# A minibinder at the strand edge of a tRNA-specific adenosine deaminase

The surface covered by this binder is an exposed β-strand, flanked on one side by a largely hydrophobic patch on the N-terminal helix and on the other by an arginine-rich turn of helix and its adjoining loop. It belongs to the tRNA-specific adenosine deaminase of Mahella. All structures and effects on binding described here are computed from modelled interfaces, and none is measured.

Target sequence: MSDKIDRLYKFMSEAIKEAELAAAEGEVPIGAVVAKGDEIIGRGHNQVEGLHDATAHAEMLAIRQAMAAINDWRLDGCELYTTLEPCAMCTGAMMLCRIEQLIYGAPDLKWGCAGTLYNLPRDRRFDRNIEIIAGIGEQRCEEMLKKFFENRRNDN

Starting minibinder, 68 residues: RKIFVYVGWFDTIEEAIEKAIERFSRVLGIENVEYESTDDEAVLVNRNSPFTGYVVKDGDYYDAYIYN

Predicted structure:
Amino acid sequence: MSDKIDRLYKFMSEAIKEAELAAAEGEVPIGAVVAKGDEIIGRGHNQVEGLHDATAHAEMLAIRQAMAAINDWRLDGCELYTTLEPCAMCTGAMMLCRIEQLIYGAPDLKWGCAGTLYNLPRDRRFDRNIEIIAGIGEQRCEEMLKKFFENRRNDN
Amino acid sequence: RKIFVYVGWFDTIEEAIEKAIERFSRVLGIENVEYESTDDEAVLVNRNSPFTGYVVKDGDYYDAYIYN
């Protein structure tokens, strides 16, 4: 594999580290980072339970941090890495803030809107031509989710 | 390891092919991509790579994607 693919895995490994933090906090292990060039300008992990906020998704927190870091709502030239295929809310956020590339690990069979249930970023009516790269670290991302839900089943 | 790349949508097949070739290089690090096309479709390959690119017409636009 090329140095270009290695870069994709490098940034996904940072999103996976965020997912691990979520799991350690008792949250669904989903993590995300926003990259601009070689720099990570936003990080987030799922905090729905801890914040009592259904919108506290990894992607949303990473995007908000990135916008704050550059003091701008426009994230032109930025990539979003997330361990799980984004839902409708998060794909909408990406389009509004002009993220140019979405990289994700595992498909989301229940809520995925970047290829599974819908492909909102591909819908030409939004006039956002977002590049999508799927499957980066997929096995690791799926294993984290499976382990988390197996452990929760035993706790209940 | 399966990787899927959706390159985007484009107004012409020529643009879609050009952008797919660019993504082979920029995203996957694959150079010297060759293609065969009709009016409505294209297939893009490199003999030394497991990745294949596709361009397909969808209504008035052309979608481009790459996968292995």

At the outset, the binder's first strand pairs with the target's, its F4 and Y6 making backbone hydrogen bonds with target A134 and I132. Binder V5 and V27 cover target I133, and binder W9 lies against the arginine-rich segment. Salt bridges join binder R23 and R26 to target E131, and binder D58 and D63 to target R122. Each round makes a substitution in the best binder so far, called the template.

## The paired strands and the neighbouring sheet

Round 1, K2R, leaves predicted binding essentially unchanged. This loop lysine only grazes target A134 and G135, and arginine adds no more than a brush with target E138. Exchanging positive side chains at so peripheral a site appears to matter little, and the template keeps lysine.

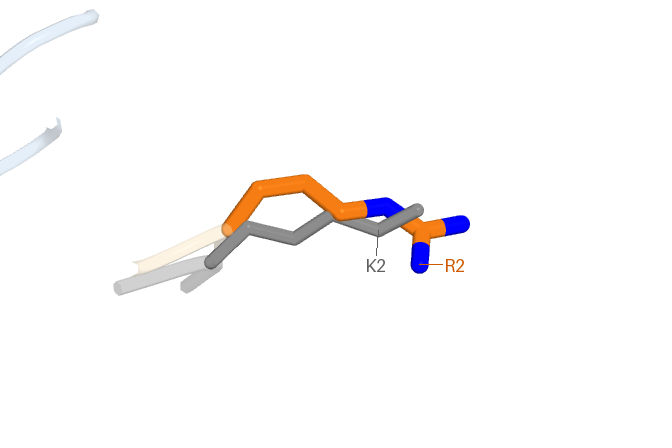
K2R, with the old side chain gray and the new one orange; target residues, blue in close-ups, are too distant to be drawn here. In every panel, a dashed line is a polar contact in that particular model; the text follows the consensus of the predictions, so the two can differ.

With V7I, round 2 comes out about level in the prediction. Either side chain at this first-strand position only skims target N129 and E131, so the extra carbon seems to find nothing to fill. Valine stays.

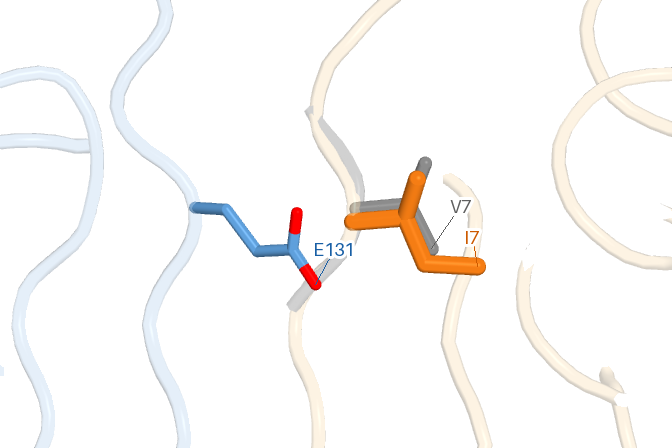
V7I beside target E131.

Round 3 makes D58N, which is expected to be a much weaker binder. The aspartate, on the fourth strand, forms a salt bridge with target R122, whereas the neutral amide has no lasting partner. Binder Y6 also loses its packing on target I132, and binder W9 its backbone hydrogen bond to target N129. The cost may reflect this wider rearrangement as much as the missing charge.

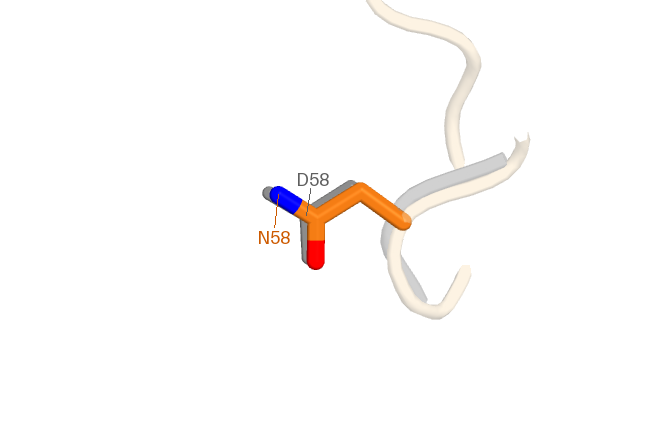
D58N, with the old binder laid onto the new pose and no target residue near enough to draw.

In round 4, V5F falls far behind in the prediction. Valine rests on target I133 in the middle of the paired strands, but with phenylalanine the binder cannot be placed reliably. The ring may be too large for the space, although no dependable contacts are available to confirm this.

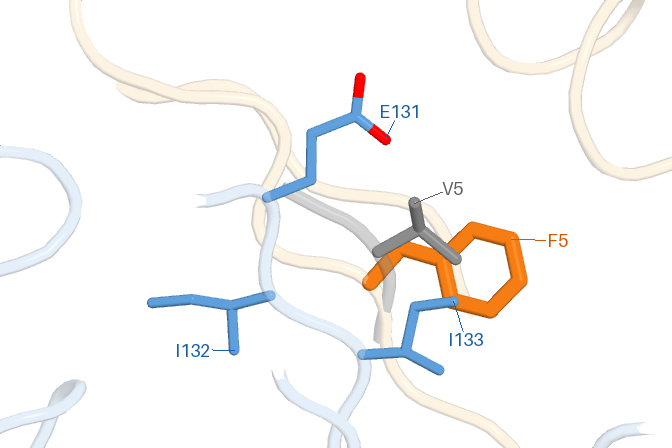
V5F with target E131, I132 and I133.

## The binder's first helix and the strand beside it

Round 5 introduces S25D, and predicted binding is improved. The serine, in the first helix, hardly reaches target K4, while aspartate forms a salt bridge and a backbone hydrogen bond with it. A carboxylate plausibly suits this lysine-bearing edge. Elsewhere, binder D63 gains a salt bridge to target R124 and binder R26 loses its bridge to target E131, so the effect need not be wholly local. The S25D design becomes the template.

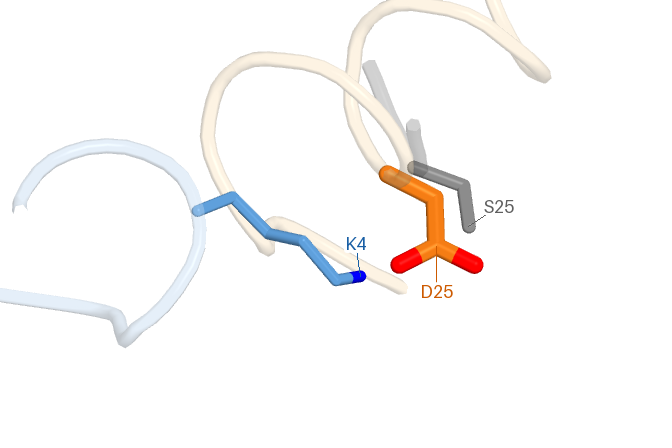
S25D next to target K4.

F4L, in round 6, comes out behind in the prediction. Leucine preserves the backbone hydrogen bond to target A134, so the local contacts do not explain the result. The lower strand preference of leucine may contribute, as may the loss of the salt bridge between binder D58 and target R122.

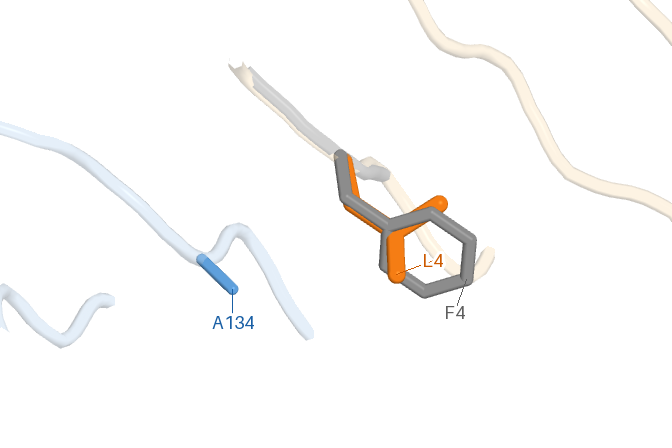
F4L beside target A134.

Predicted binding is about the same after V27T in round 7. Threonine resembles valine in shape and still covers target I133, while its hydroxyl adds a hydrogen bond to target E131. The salt bridge from binder D25 to target K4 disappears. The new bond may only repay the cost of taking a hydroxyl out of water, and the template retains valine.

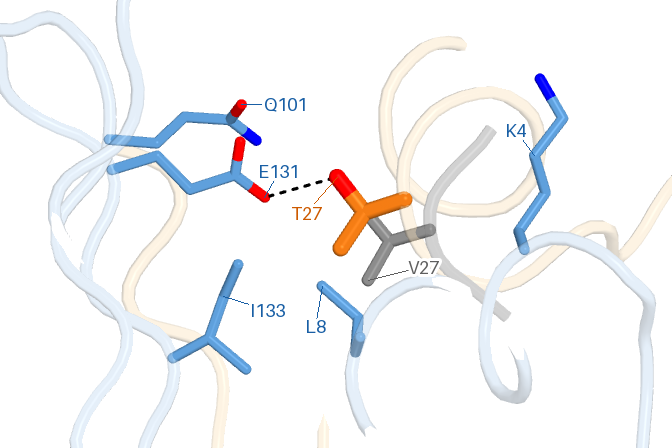
V27T among target K4, L8, Q101, E131 and I133.

## The flanks of the target strand

Round 8 tries G8N, and predicted binding is sharply reduced. Glycine sits in the first strand, just within reach of target N129, and the asparagine variant yields no trustworthy arrangement of the complex. The position may need the small size or backbone freedom of glycine, but no new contacts can be read to test that idea.

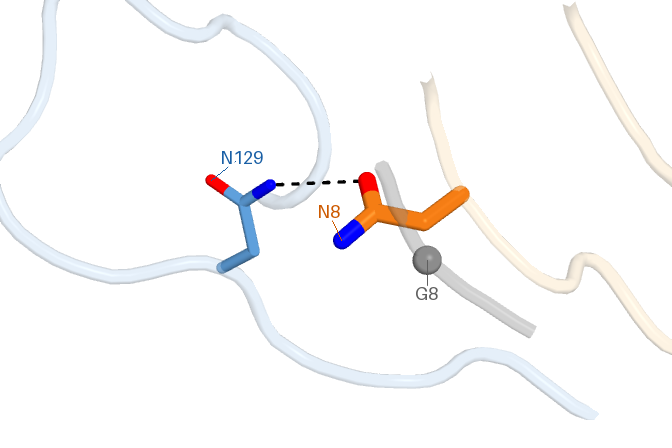
G8N near target N129.

W9Y, in round 9, comes out far behind in the prediction. Tryptophan lies against target R124 and N129 and hydrogen-bonds to the latter. Tyrosine holds only target R124, through packing and a backbone hydrogen bond, and binder D58 loses its salt bridges to target R122 and R124. On this template the smaller ring apparently fails to keep the target loop engaged, despite a new bridge from binder D11 to target R124.

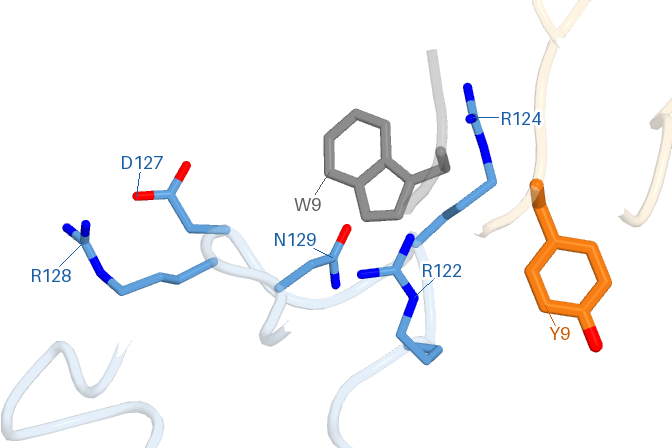
W9Y with target R122, R124, D127, R128 and N129.

The D63F design of round 10 is expected to bind much more weakly. From the fifth strand, aspartate pairs with target R122 and R124, whereas phenylalanine makes no persistent contact. Binder W9 also lets go of target N129. An aromatic ring can stack on arginine, but here it seems a poor replacement for a complementary charge.

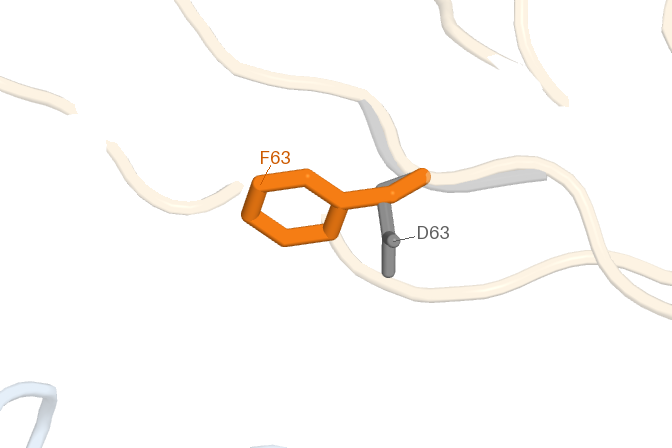
D63F, with the old binder superimposed on the new pose and no target residue within drawing range.

Round 11, I3Y, reduces predicted binding. At the hydrophobic end of the site, either side chain at this loop position touches target I136, and tyrosine adds a hydrogen bond to target Y9. Meanwhile binder L28 loses its backbone hydrogen bond to target S2. The bulkier ring may disturb the fit against the target's N-terminal region by more than its new bond is worth.

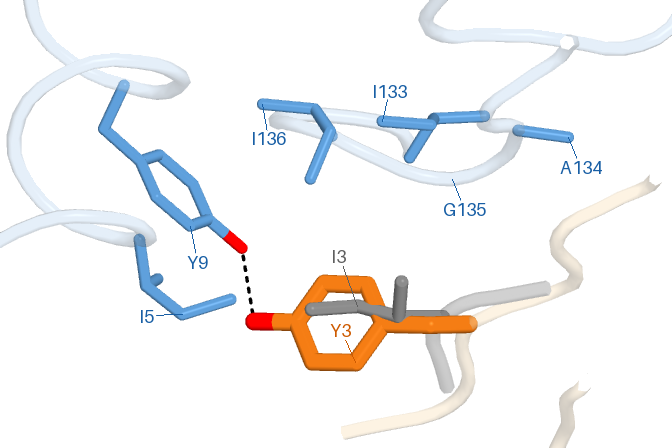
I3Y among target I5, Y9, I133, A134, G135 and I136.

In round 12, W9N gives a large drop in predicted binding. Asparagine touches and hydrogen-bonds to target R124 but gives up the hold that tryptophan has on target N129. Packing also lapses between binder V5 and target E131, and between binder Y6 and target I132. As in round 9, contact with target R124 appears unable to replace contact with the loop.

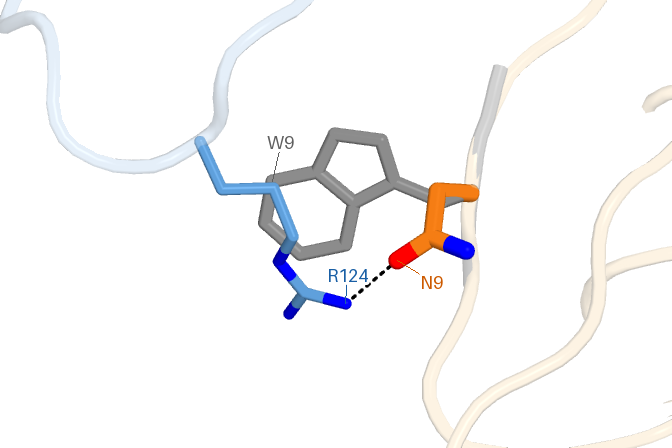
W9N beside target R124, with the old binder laid onto the new pose.

Round 13 makes Y6N, which is expected to be a weaker binder. Asparagine keeps the backbone pairing with target I132 and the contact with target R122, to which it adds a hydrogen bond. It no longer packs against target I132, however, and the salt bridges from binder D25 to target K4 and binder D58 to target R122 are lost. The ring's ability to cover both the isoleucine and the arginine probably counts for more than the added polar bond.

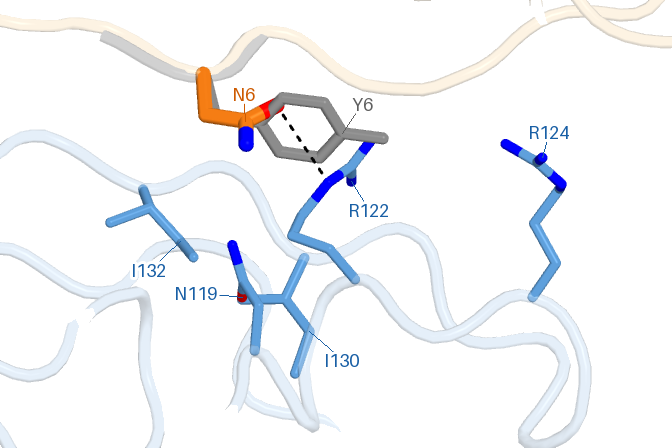
Y6N with target N119, R122, R124, I130 and I132.

## Around target E131 and the arginine-rich segment

With R23S, round 14 comes out ahead in the prediction. The arginine in the binder's first helix forms a salt bridge with target E131. Serine hydrogen-bonds to that glutamate instead, and binder R26 regains its own bridge to it. The neighbouring arginines may have been competing for one carboxylate, which a short hydroxyl side chain can share more easily. Although the bridge from binder D25 to target K4 is lost, the template is now S25D+R23S.

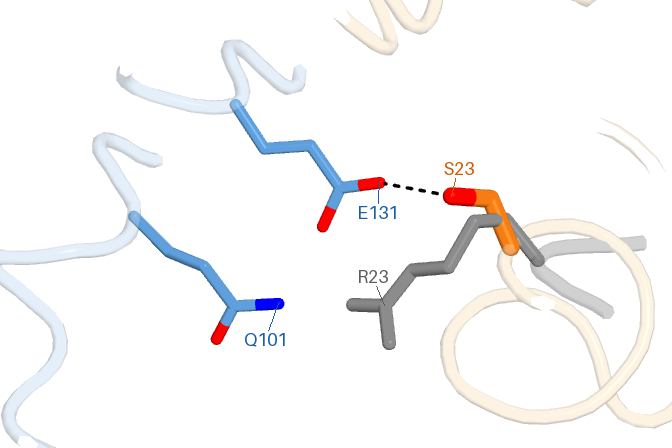
R23S with target Q101 and E131.

Round 15 applies W9Y to this template, and predicted binding is essentially unchanged. This time tyrosine preserves the packing on target R124 and N129 and the backbone hydrogen bond to N129. It also reaches target R122 and hydrogen-bonds to the backbone of target R128. The contrast with round 9 suggests that engaging the loop matters more than which ring does it, and that a substitution elsewhere can alter what a position tolerates. Tryptophan remains in the template.

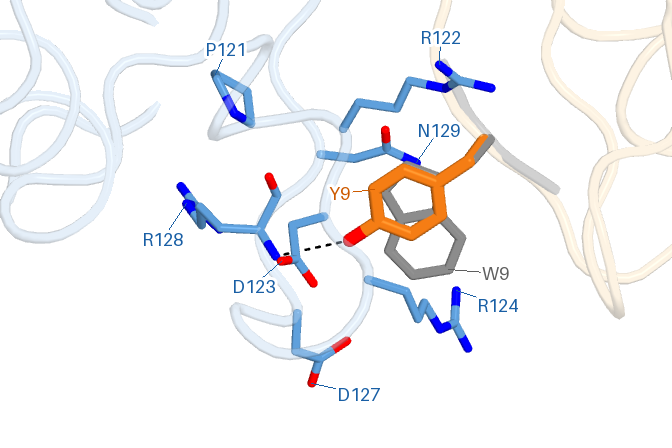
W9Y among target P121, R122, D123, R124, D127, R128 and N129.

D58Q, in round 16, is about even with the template in the prediction. Glutamine gives up the salt bridges to target R122 and R124 and finds no stable replacement. However, binder D11 picks up target R124, and binder W9 gains contact with target D127. Unlike in round 3, the first strand keeps its contacts, so the charge at position 58 seems dispensable when the surrounding interface holds. Side chain and template both differ between these rounds, so neither alone can be credited. Aspartate is retained.

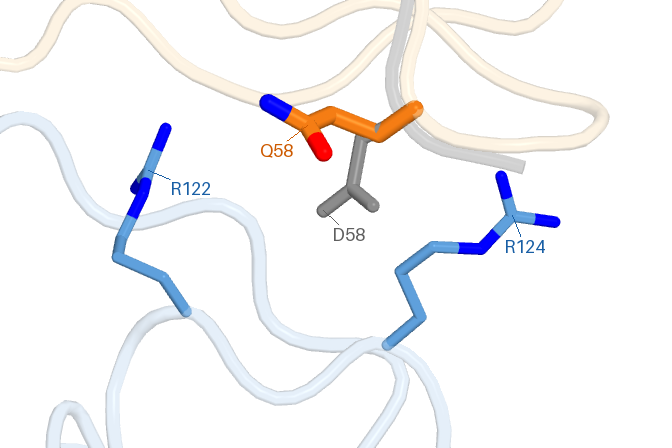
D58Q with target R122 and R124.

Round 17 returns to V27T, with no appreciable change in predicted binding. Threonine maintains the packing that valine makes on target I133 and adds hydrogen bonds to target Q101 and E131. Again the polar contacts may merely replace bonds to water, and the substitution is not carried forward.

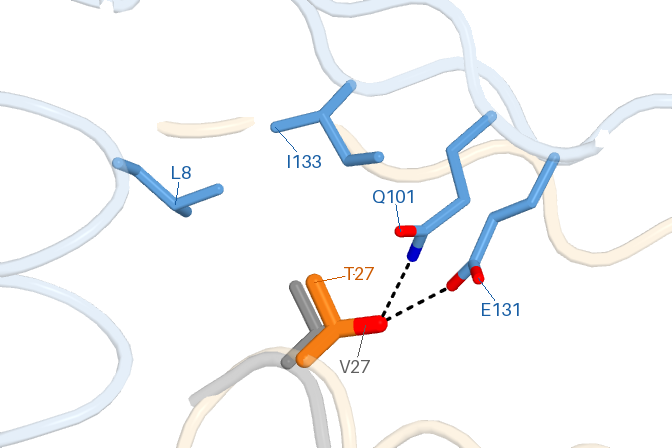
V27T among target L8, Q101, E131 and I133.

## The interface as a whole

The best design is R23S+S25D. It comes out far ahead of the starting binder in the prediction, and its interface is modelled with confidence.

Final sequence: RKIFVYVGWFDTIEEAIEKAIESFDRVLGIENVEYESTDDEAVLVNRNSPFTGYVVKDGDYYDAYIYN

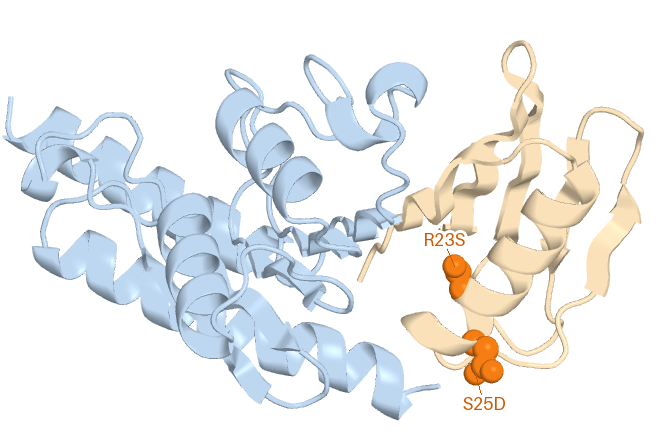
The whole final complex, with the target pale blue, the binder pale orange and the side chains of R23S+S25D as orange spheres.

The predictions favor a binder that pairs its backbone with target I132 and A134 and covers the adjacent isoleucines with closely fitting side chains. On the binder, this means an aliphatic residue at position 3, phenylalanine over leucine at 4, a compact valine at 5, an aromatic ring at 6 and glycine at 8. Binder position 27 covers target I133 about equally well as valine or threonine.

At the arginine-rich flank, they favor an aromatic residue at binder position 9 that stays engaged with target N129, and tryptophan does so more consistently than tyrosine. A carboxylate at binder position 63 suits target R122 and R124. Aspartate is also the safer choice at binder position 58, although glutamine is tolerated in the final design. On the binder's first helix, serine at 23 is preferred alongside arginine at 26, both meeting target E131. Aspartate is preferred at 25, even though its salt bridge to target K4 does not persist.

The changes to avoid, by these predictions, are added bulk at binder positions 3, 5 and 8, small amides in place of the rings at 6 and 9, and a hydrophobic ring in place of the charge at 63. An extra hydrogen bond is not by itself expected to strengthen binding, least of all when it comes at the expense of packing along the strand or contact with the loop.